The binder covers a patch of the ribonuclease P protein component from Chlorobium phaeobacteroides where a helix lies beside several strands and their loops. The surface mixes hydrophobic side chains, lysines and exposed backbone. The binder is an antibody Fv, and residues are numbered sequentially along each chain shown.

Target: MHHEVMSGLHVNSLRKHEILRKEQLIAALFVSGKSCKGEYLKLFYQKTVSDVKSRSPAVQVLFAVSKKNVPHAVSRNRLKRLMREAYRNEKQQLFTLCDEGRPEMSGIHLQIAVLYIGGRKSFPSFELLRQEISRLMHNIRLSELT

Starting design: VH: QVQLQESGPGLVKPSETLSLTCTVSGFSGDFILFHWVRQAPGKGLEWLGVIDGSGRTRYNTPFTSRLTISVDTSKNQFSLKLSSVTAADTAVYYCARVDINGEDHWGQGTLVTVSS VL: EIVLTQSPDFQSVTPKEKVTITCRASQSVGNNLHWYQQKPDQSPKLLIKHVDELLSGIPSRFSGSGSGTDFTLTINSLEAEDAATYYCQQDFESLKTFGQGTKLEIK

Structure prediction before any mutation:
Amino acid sequence: MHHEVMSGLHVNSLRKHEILRKEQLIAALFVSGKSCKGEYLKLFYQKTVSDVKSRSPAVQVLFAVSKKNVPHAVSRNRLKRLMREAYRNEKQQLFTLCDEGRPEMSGIHLQIAVLYIGGRKSFPSFELLRQEISRLMHNIRLSELT
Amino acid sequence: QVQLQESGPGLVKPSETLSLTCTVSGFSGDFILFHWVRQAPGKGLEWLGVIDGSGRTRYNTPFTSRLTISVDTSKNQFSLKLSSVTAADTAVYYCARVDINGEDHWGQGTLVTVSS
Amino acid sequence: EIVLTQSPDFQSVTPKEKVTITCRASQSVGNNLHWYQQKPDQSPKLLIKHVDELLSGIPSRFSGSGSGTDFTLTINSLEAEDAATYYCQQDFESLKTFGQGTKLEIK
Repeated sequence: MHHEVMSGLHVNSLRKHEILRKEQLIAALFVSGKSCKGEYLKLFYQKTVSDVKSRSPAVQVLFAVSKKNVPHAVSRNRLKRLMREAYRNEKQQLFTLCDEGRPEMSGIHLQIAVLYIGGRKSFPSFELLRQEISRLMHNIRLSELT
Repeated sequence: QVQLQESGPGLVKPSETLSLTCTVSGFSGDFILFHWVRQAPGKGLEWLGVIDGSGRTRYNTPFTSRLTISVDTSKNQFSLKLSSVTAADTAVYYCARVDINGEDHWGQGTLVTVSS
Repeated sequence: EIVLTQSPDFQSVTPKEKVTITCRASQSVGNNLHWYQQKPDQSPKLLIKHVDELLSGIPSRFSGSGSGTDFTLTINSLEAEDAATYYCQQDFESLKTFGQGTKLEIK
């Protein structure tokens, strides 16, 4: 297992442990993960089986905005914040796919990358992002149940 | 605009290693993927594998033991090596670049013949 | 591995007619289905991404439809320049696959 950095059982925020480390996962998700695309967002995802002794969160996520699509760092950071908040509002949909207290899903973990793929001149509102991430999560659930 | 050009020997002997390089204008970028695809004469397209800018790869299952894809960011190139070739590996080899939006660019292709 | 099966393998068609090519996936690919055109001695050219999104510069006579496992490419009024081989391609999983191809010829 990469680093025992997930030993944050003693860390005050579960949100820090829900964030996936970039170098370990982004490359893996891009070349190995499944994907689904909407108008503003593209999600990559992969299921893994963890060691039963692991205390890491069952779902880990990262948020990314391309410098090519959105050159200004301030805009990229604002988009990432909106994407993070939209994800937080909808992440419960994913709990049926992984080990969130469900015995039949023991040891099953989910890694997700949420990429912004929208335009650079007019950014979507929080509500548009939330609606789209909800729909994409629903599509992931449907794909994984069949 | 983005352009890709395959280069390498057009003739390779059986049991040797097929080696190709793709030179890419517009190489850099976040979330860019580079692909190799081949097409045997008169046949369909066959995806071989993918590499990203950091060197992470994924290979099509039949090729996992013989295929190596690598990247050299200082030269704006990515490369293919296919070991232990046979006549079945005779094909036109294409390189392609795919951006975050799903738009792609292809090289012109280069014929590699495996023959004694 | 997700297998894509196209139909028909070959079709000889009269100009101005409507042509329909189908692609069936062995399992659902959602909207991760794309269409390529390859003319003789040329590289493949992306026509349609994500089922129905025409690329810039592609004539409006081309359209795509479908979802999940069953997809269709339609050419609503065939032109002589449309003689080519057409491939569907999925990228739902990291292992990309192509259909076997459909060759269109002009009568």

Every structure and outcome here comes from computation, and none from measurement. Each step applies its swaps to the running best, which at first is the starting design.

## Step 1

Q: Light-chain H50 rests against target K37, and light-chain D91 grazes target S35. Is predicted binding lost with H50Q+D91T?

A: Yes, it declines sharply, and both swaps are dropped. No reliable bound arrangement emerges. Losing the histidine beside the lysine may matter, but either swap could be responsible.

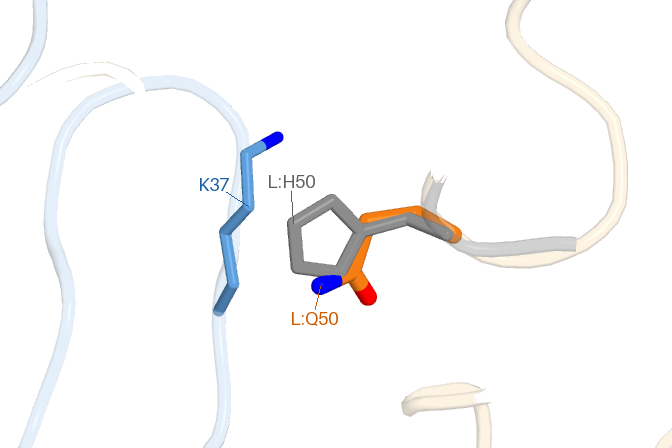
Light-chain H50Q is overlaid on the earlier pose near target K37, with the old side chain gray, the new one orange and the target blue. The close-ups each come from a single predicted structure, whose polar contacts are dashed; the description keeps to bonds found in a majority of the models.

## Step 2

Q: Heavy-chain D52 contacts target V31, heavy-chain S54 brushes target A27, and light-chain S94 hydrogen-bonds to the backbone of target V31 and S32. Would heavy-chain D52I+S54K with light-chain S94I loosen the modelled grip?

A: Yes, the modelled grip loosens greatly, so the starting design stays. The variant cannot be placed with confidence. Isoleucine lacks serine's hydrogen-bonding hydroxyl, which is one plausible cause.

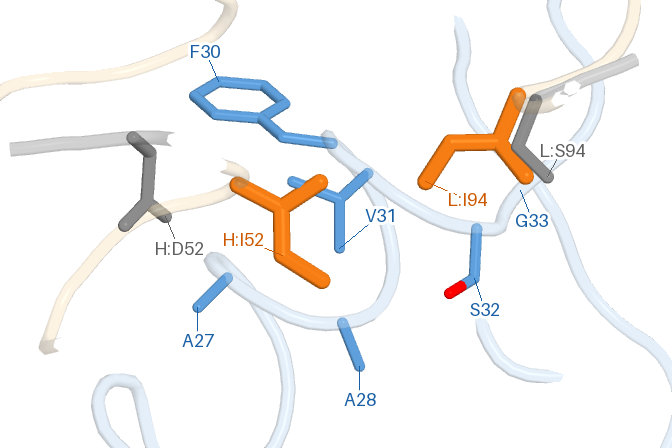
Light-chain S94I and heavy-chain D52I are overlaid on the earlier pose near target V31 and S32.

## Step 3

Q: Heavy-chain F31, in CDR-H1, nestles against target F30, A64 and L115, while heavy-chain R97 has no steady target contact. Does predicted binding rise after F31N+R97W?

A: No, it falls steeply, and the swaps are discarded. No convincing complex forms. Polar asparagine probably suits this hydrophobic patch poorly, though the bulky tryptophan could also disturb CDR-H3.

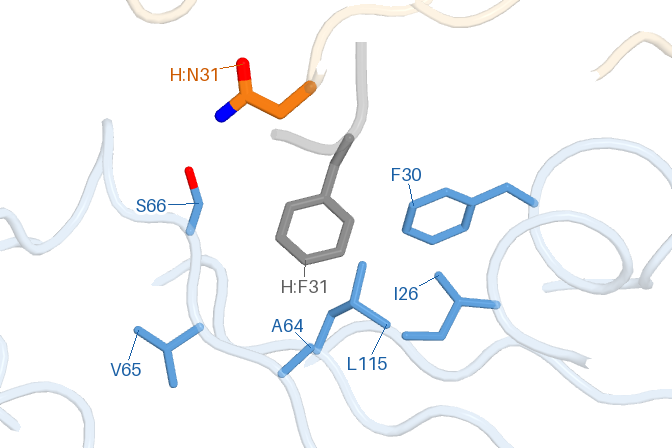
Heavy-chain F31N is overlaid on the earlier pose near target F30, A64 and L115.

## Step 4

Q: Heavy-chain R56 lies across target A27, A28 and V31. Light-chain F92 leans on target K34 and pairs backbones with target S35. Is heavy-chain R56L with light-chain F92T neutral for predicted binding?

A: No, it is predicted to be beneficial, and this becomes the running best. The leucine keeps the arginine's partners, while the threonine only skims target G33, K34 and S35. Leucine plausibly suits the nonpolar helix face better, although neither swap is tested alone.

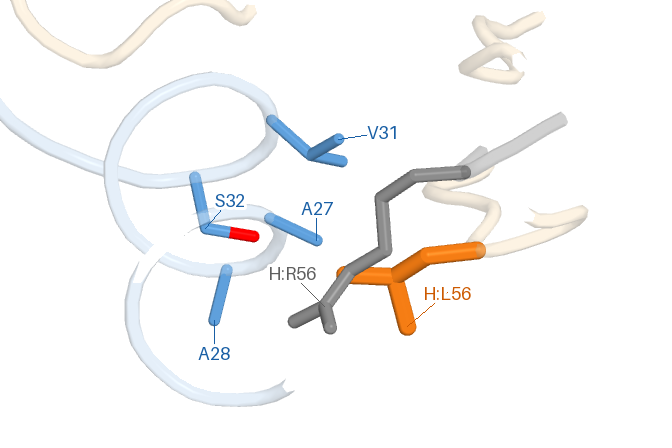
Heavy-chain R56L is shown with target A27, A28 and V31.

## Step 5

Q: Heavy-chain F31 touches target F30 and A64, and light-chain E53 forms a salt bridge with target K37. Is heavy-chain F31V with light-chain E53S expected to bind worse?

A: Yes, far worse in the prediction, so neither is kept. There is no dependable pose to inspect, but valine's shorter reach and the loss of a charge pair could both contribute.

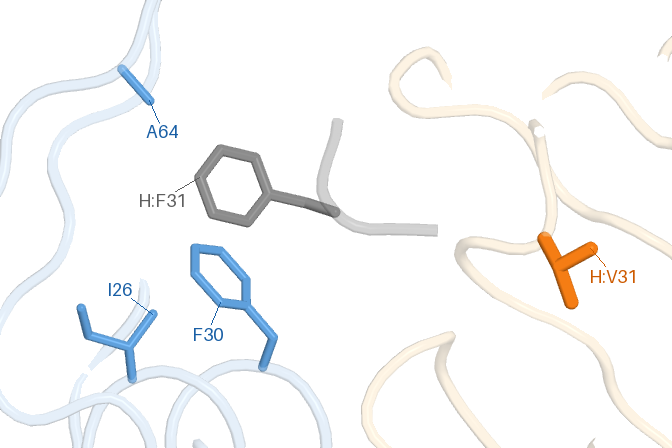
Heavy-chain F31V is overlaid on the earlier pose near target I26, F30 and A64.

## Step 6

Q: Heavy-chain F31 meets target F30 and A64, while heavy-chain L56 covers target A27, A28 and V31. Is predicted binding lost with F31Y+L56N?

A: Yes, it declines greatly, and the running best stands. The tyrosine keeps the ring's contacts, but the asparagine retains only target A27. Heavy-chain N101 also loses a hydrogen bond to target N69. Reduced hydrophobic cover on the helix seems the likelier cause.

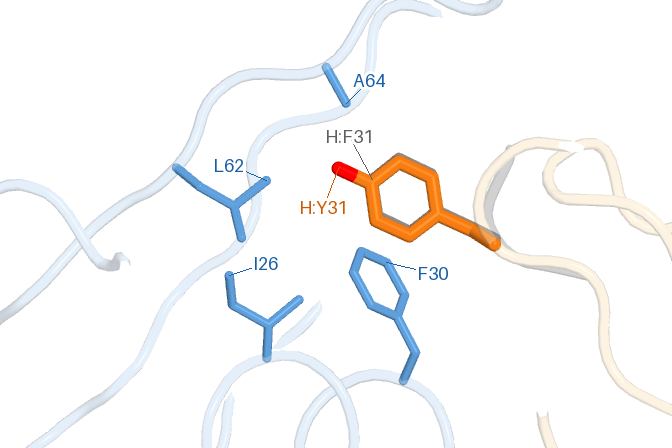
Heavy-chain F31Y is shown with target F30, L62 and A64.

## Step 7

Q: Heavy-chain I100 contacts target S66 and L115. Light-chain T92 skims target G33 through S35, and light-chain E93 rests on target K34. Would heavy-chain I100V with light-chain T92Y+E93D loosen the modelled grip?

A: No, the modelled grip tightens, and all three carry forward. The tyrosine lies against target K34, pairs backbones with S35 and hydrogen-bonds to Y45. Light-chain N32 gains a hydrogen bond to target S35. The valine keeps target L115 and the aspartate makes only glancing contact, so the tyrosine may contribute, though its effect is not isolated.

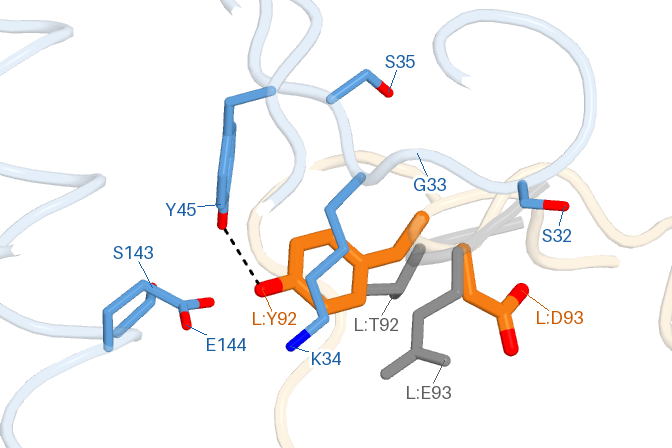
Light-chain T92Y+E93D is shown with target K34, S35 and Y45.

## Step 8

Q: Heavy-chain R58 presses on target V31 and S32, and light-chain S94 now hydrogen-bonds to the backbone of target F30 and G33. Does predicted binding rise after heavy-chain R58S with light-chain S94I?

A: No, it falls a long way, and the pair is set aside. The binder finds no trustworthy placement. This second setback involving S94I suggests that the hydroxyl matters, but shortening the arginine may also hurt.

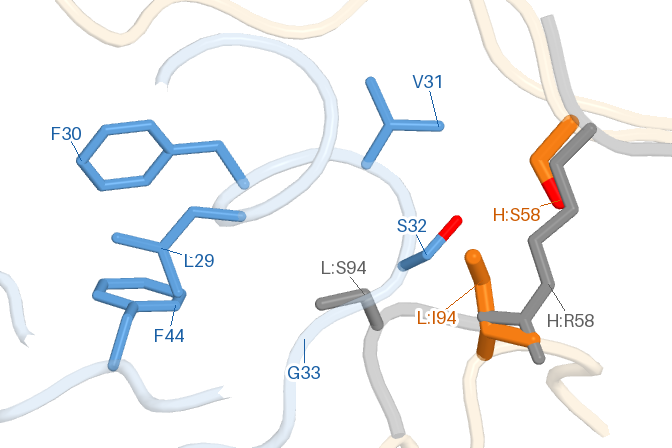
Light-chain S94I and heavy-chain R58S are overlaid on the earlier pose near target F30 through G33.

## Step 9

Q: Heavy-chain D30 grazes target S66 and K67, while light-chain G30 and K96 have no steady target contacts. Is heavy-chain D30L with light-chain G30I+K96R neutral for predicted binding?

A: No, it is predicted to be detrimental and is dropped. The isoleucine reaches target C36 and N139, while the leucine and arginine find no lasting partner. Heavy-chain L33 and V100 pick up target V31 and F44, respectively. These contacts do not readily explain the decline.

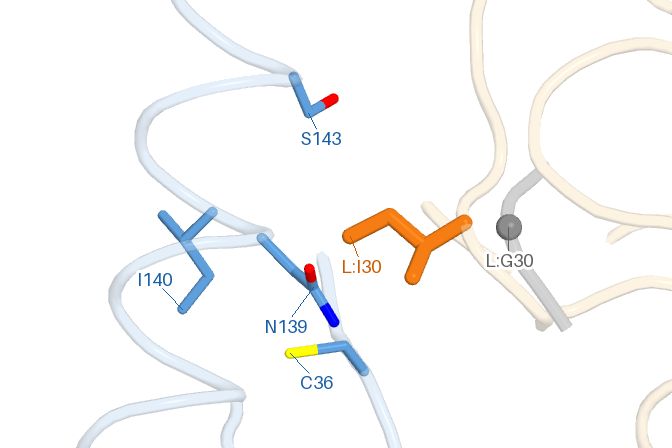
Light-chain G30I is shown with target C36 and N139.

## Step 10

Q: Heavy-chain S54 brushes target A27, and light-chain N32 hydrogen-bonds to the backbone and side chain of target S35. Is heavy-chain S54I with light-chain N32D expected to bind worse?

A: Yes, much worse in the prediction, leaving the running best unchanged. The pose is uncertain. Aspartate cannot donate hydrogen bonds as asparagine's amide does, which may break the link to target S35, and isoleucine might crowd the helix.

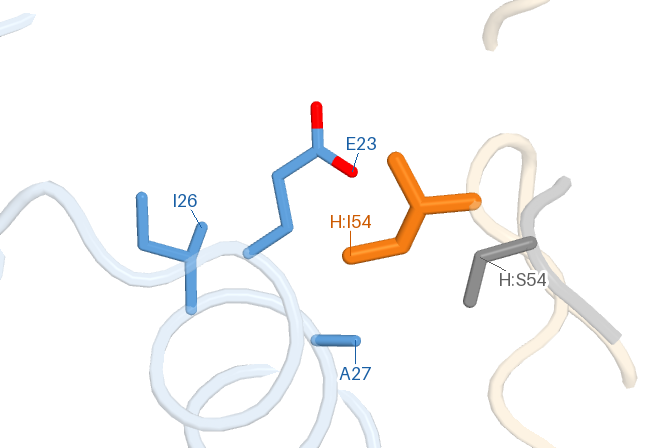
Heavy-chain S54I is overlaid on the earlier pose near target E23, I26 and A27.

## Step 11

Q: Light-chain G30 lacks a steady partner, and light-chain N32 hydrogen-bonds to target S35. Is predicted binding lost with G30I+N32S?

A: No, it is roughly preserved, though the running best stays. The serine keeps the bond to the backbone of target S35 but loses the one to its side chain. The isoleucine again reaches target C36 and N139. A small hydrogen-bond donor may suffice, or added packing may offset a loss.

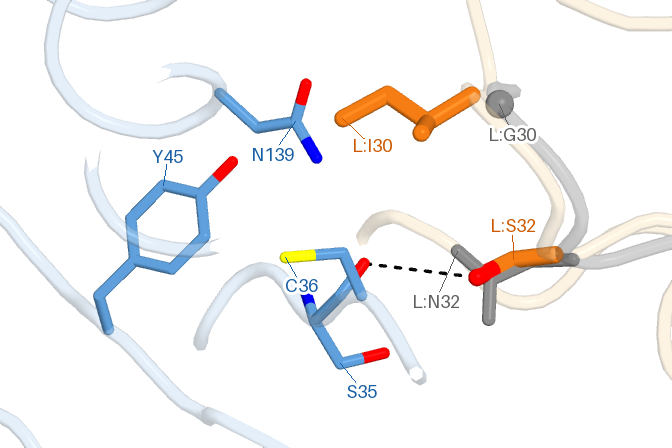
Light-chain G30I+N32S is shown with target S35, C36 and N139.

## Step 12

Q: Heavy-chain D30 lightly touches target S66 and K67, and heavy-chain D52 sits against target V31. Would D30L+D52S loosen the modelled grip?

A: No, the modelled grip tightens, giving a new running best. The leucine settles on target E23 and I26, while the serine skims target A27 and V31. Heavy-chain L33 and V100 both gain target F30, and the valine also reaches target F44. D30L found no partner in step 9, so the smaller serine may help the loops settle against the helix.

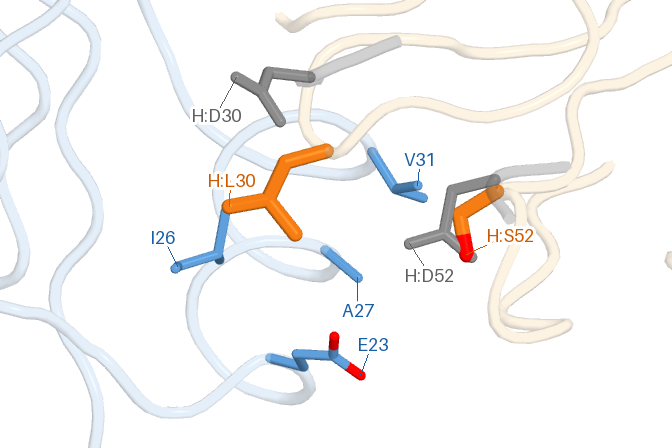
Heavy-chain D30L+D52S is shown near target E23, I26, A27 and V31, with the old binder overlaid on the new pose.

## Step 13

Q: In heavy-chain CDR-H3, V100 contacts target F30 and F44, N101 meets target S66 and L115, and E103 grazes target K68. Does predicted binding rise after V100Y+N101F+E103Y?

A: No, it falls, and none is kept. Heavy-chain F101 adds target A64 and V65, and heavy-chain Y103 rests on target K68, but heavy-chain Y100 loses target F44. Heavy-chain R58 also releases target V31, and light-chain Y92 leaves target K34. The bulky rings may displace the neighbouring loops.

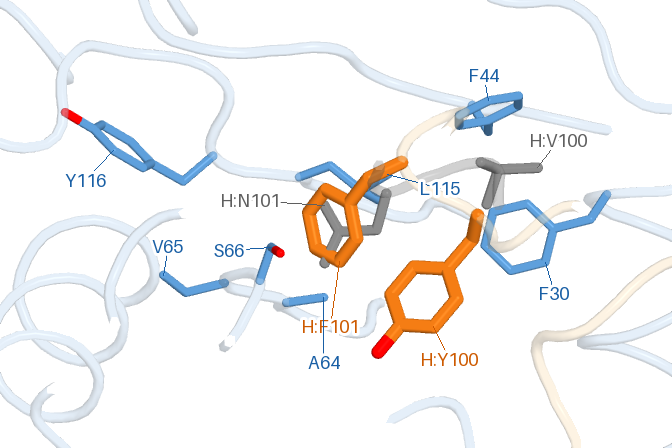
Heavy-chain V100Y+N101F is shown with target F30, F44, A64 and L115.

## Step 14

Q: Heavy-chain F31 now touches target F30, L62 and A64. Heavy-chain S54 and E103 brush target A27 and K68, respectively. Is F31Y+S54R+E103D neutral for predicted binding?

A: Yes, it is about neutral, so the running best remains. The tyrosine keeps target F30 and A64 but loses L62, the arginine forms a salt bridge with target E23, and the aspartate has no steady partner. Tyrosine appears tolerable, although the salt bridge could mask a cost.

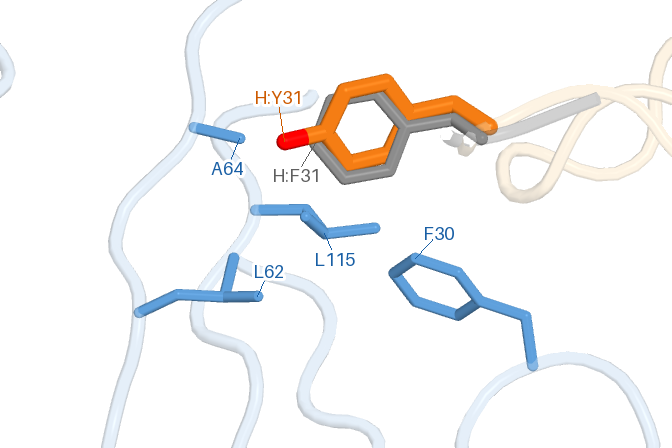
Heavy-chain F31Y is shown with target F30, L62, A64 and L115.

## Step 15

Q: Heavy-chain F31 lies against target F30, L62 and A64, and light-chain D91 skims target S35. Is heavy-chain F31L with light-chain D91E expected to bind worse?

A: Yes, worse in the prediction, and both are dropped. The leucine retains only target F30, while the glutamate forms a salt bridge with target K42. The new charge pair apparently cannot make up for a less filled hydrophobic patch.

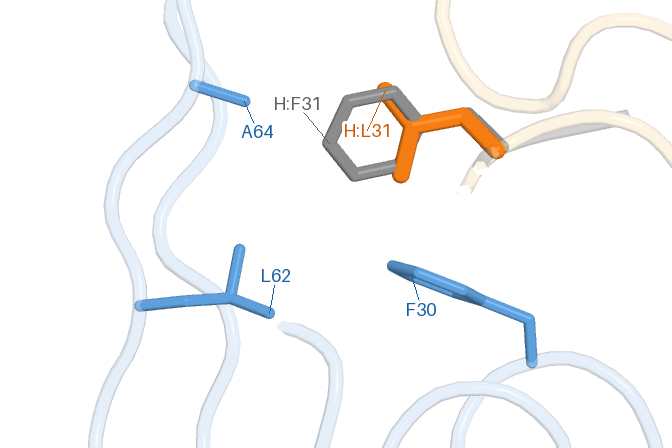
Heavy-chain F31L is shown with target F30, L62 and A64.

## What the predictions favor

The best design comes from step 12 and is predicted to bind far better than the start. It carries heavy-chain D30L+D52S+R56L+I100V and light-chain F92Y+E93D.

Final design: VH: QVQLQESGPGLVKPSETLSLTCTVSGFSGLFILFHWVRQAPGKGLEWLGVISGSGLTRYNTPFTSRLTISVDTSKNQFSLKLSSVTAADTAVYYCARVDVNGEDHWGQGTLVTVSS VL: EIVLTQSPDFQSVTPKEKVTITCRASQSVGNNLHWYQQKPDQSPKLLIKHVDELLSGIPSRFSGSGSGTDFTLTINSLEAEDAATYYCQQDYDSLKTFGQGTKLEIK

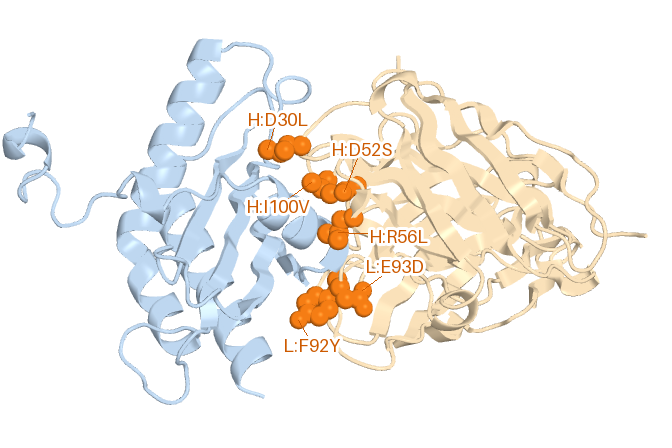
The final complex shows the target in pale blue and the binder in pale orange, with side chains that differ from the start as orange spheres.

Because swaps always come in groups, preferences at single positions are inferences. On the heavy chain, the predictions favor an aromatic ring at 31 against target F30, L62 and A64, with leucines at 30 and 56 along the helix. They also favor a small heavy-chain residue at 52, arginine at 58 beside target V31, and modest side chains at 100 and 101.

The light chain supplies most of the polar contacts. Its favored residues are a hydrogen-bond donor at 32 for target S35, histidine at 50 and glutamate at 53 beside target K37, tyrosine at 92 reaching target Y45, and serine at 94 for the target backbone.

The predictions disfavor variants that remove the heavy-chain ring at 31, put asparagine at heavy-chain 56, crowd CDR-H3 with aromatics, or remove the donors at light-chain 32 and 94. An added contact or salt bridge is no guarantee of better predicted binding, especially when existing contacts are lost.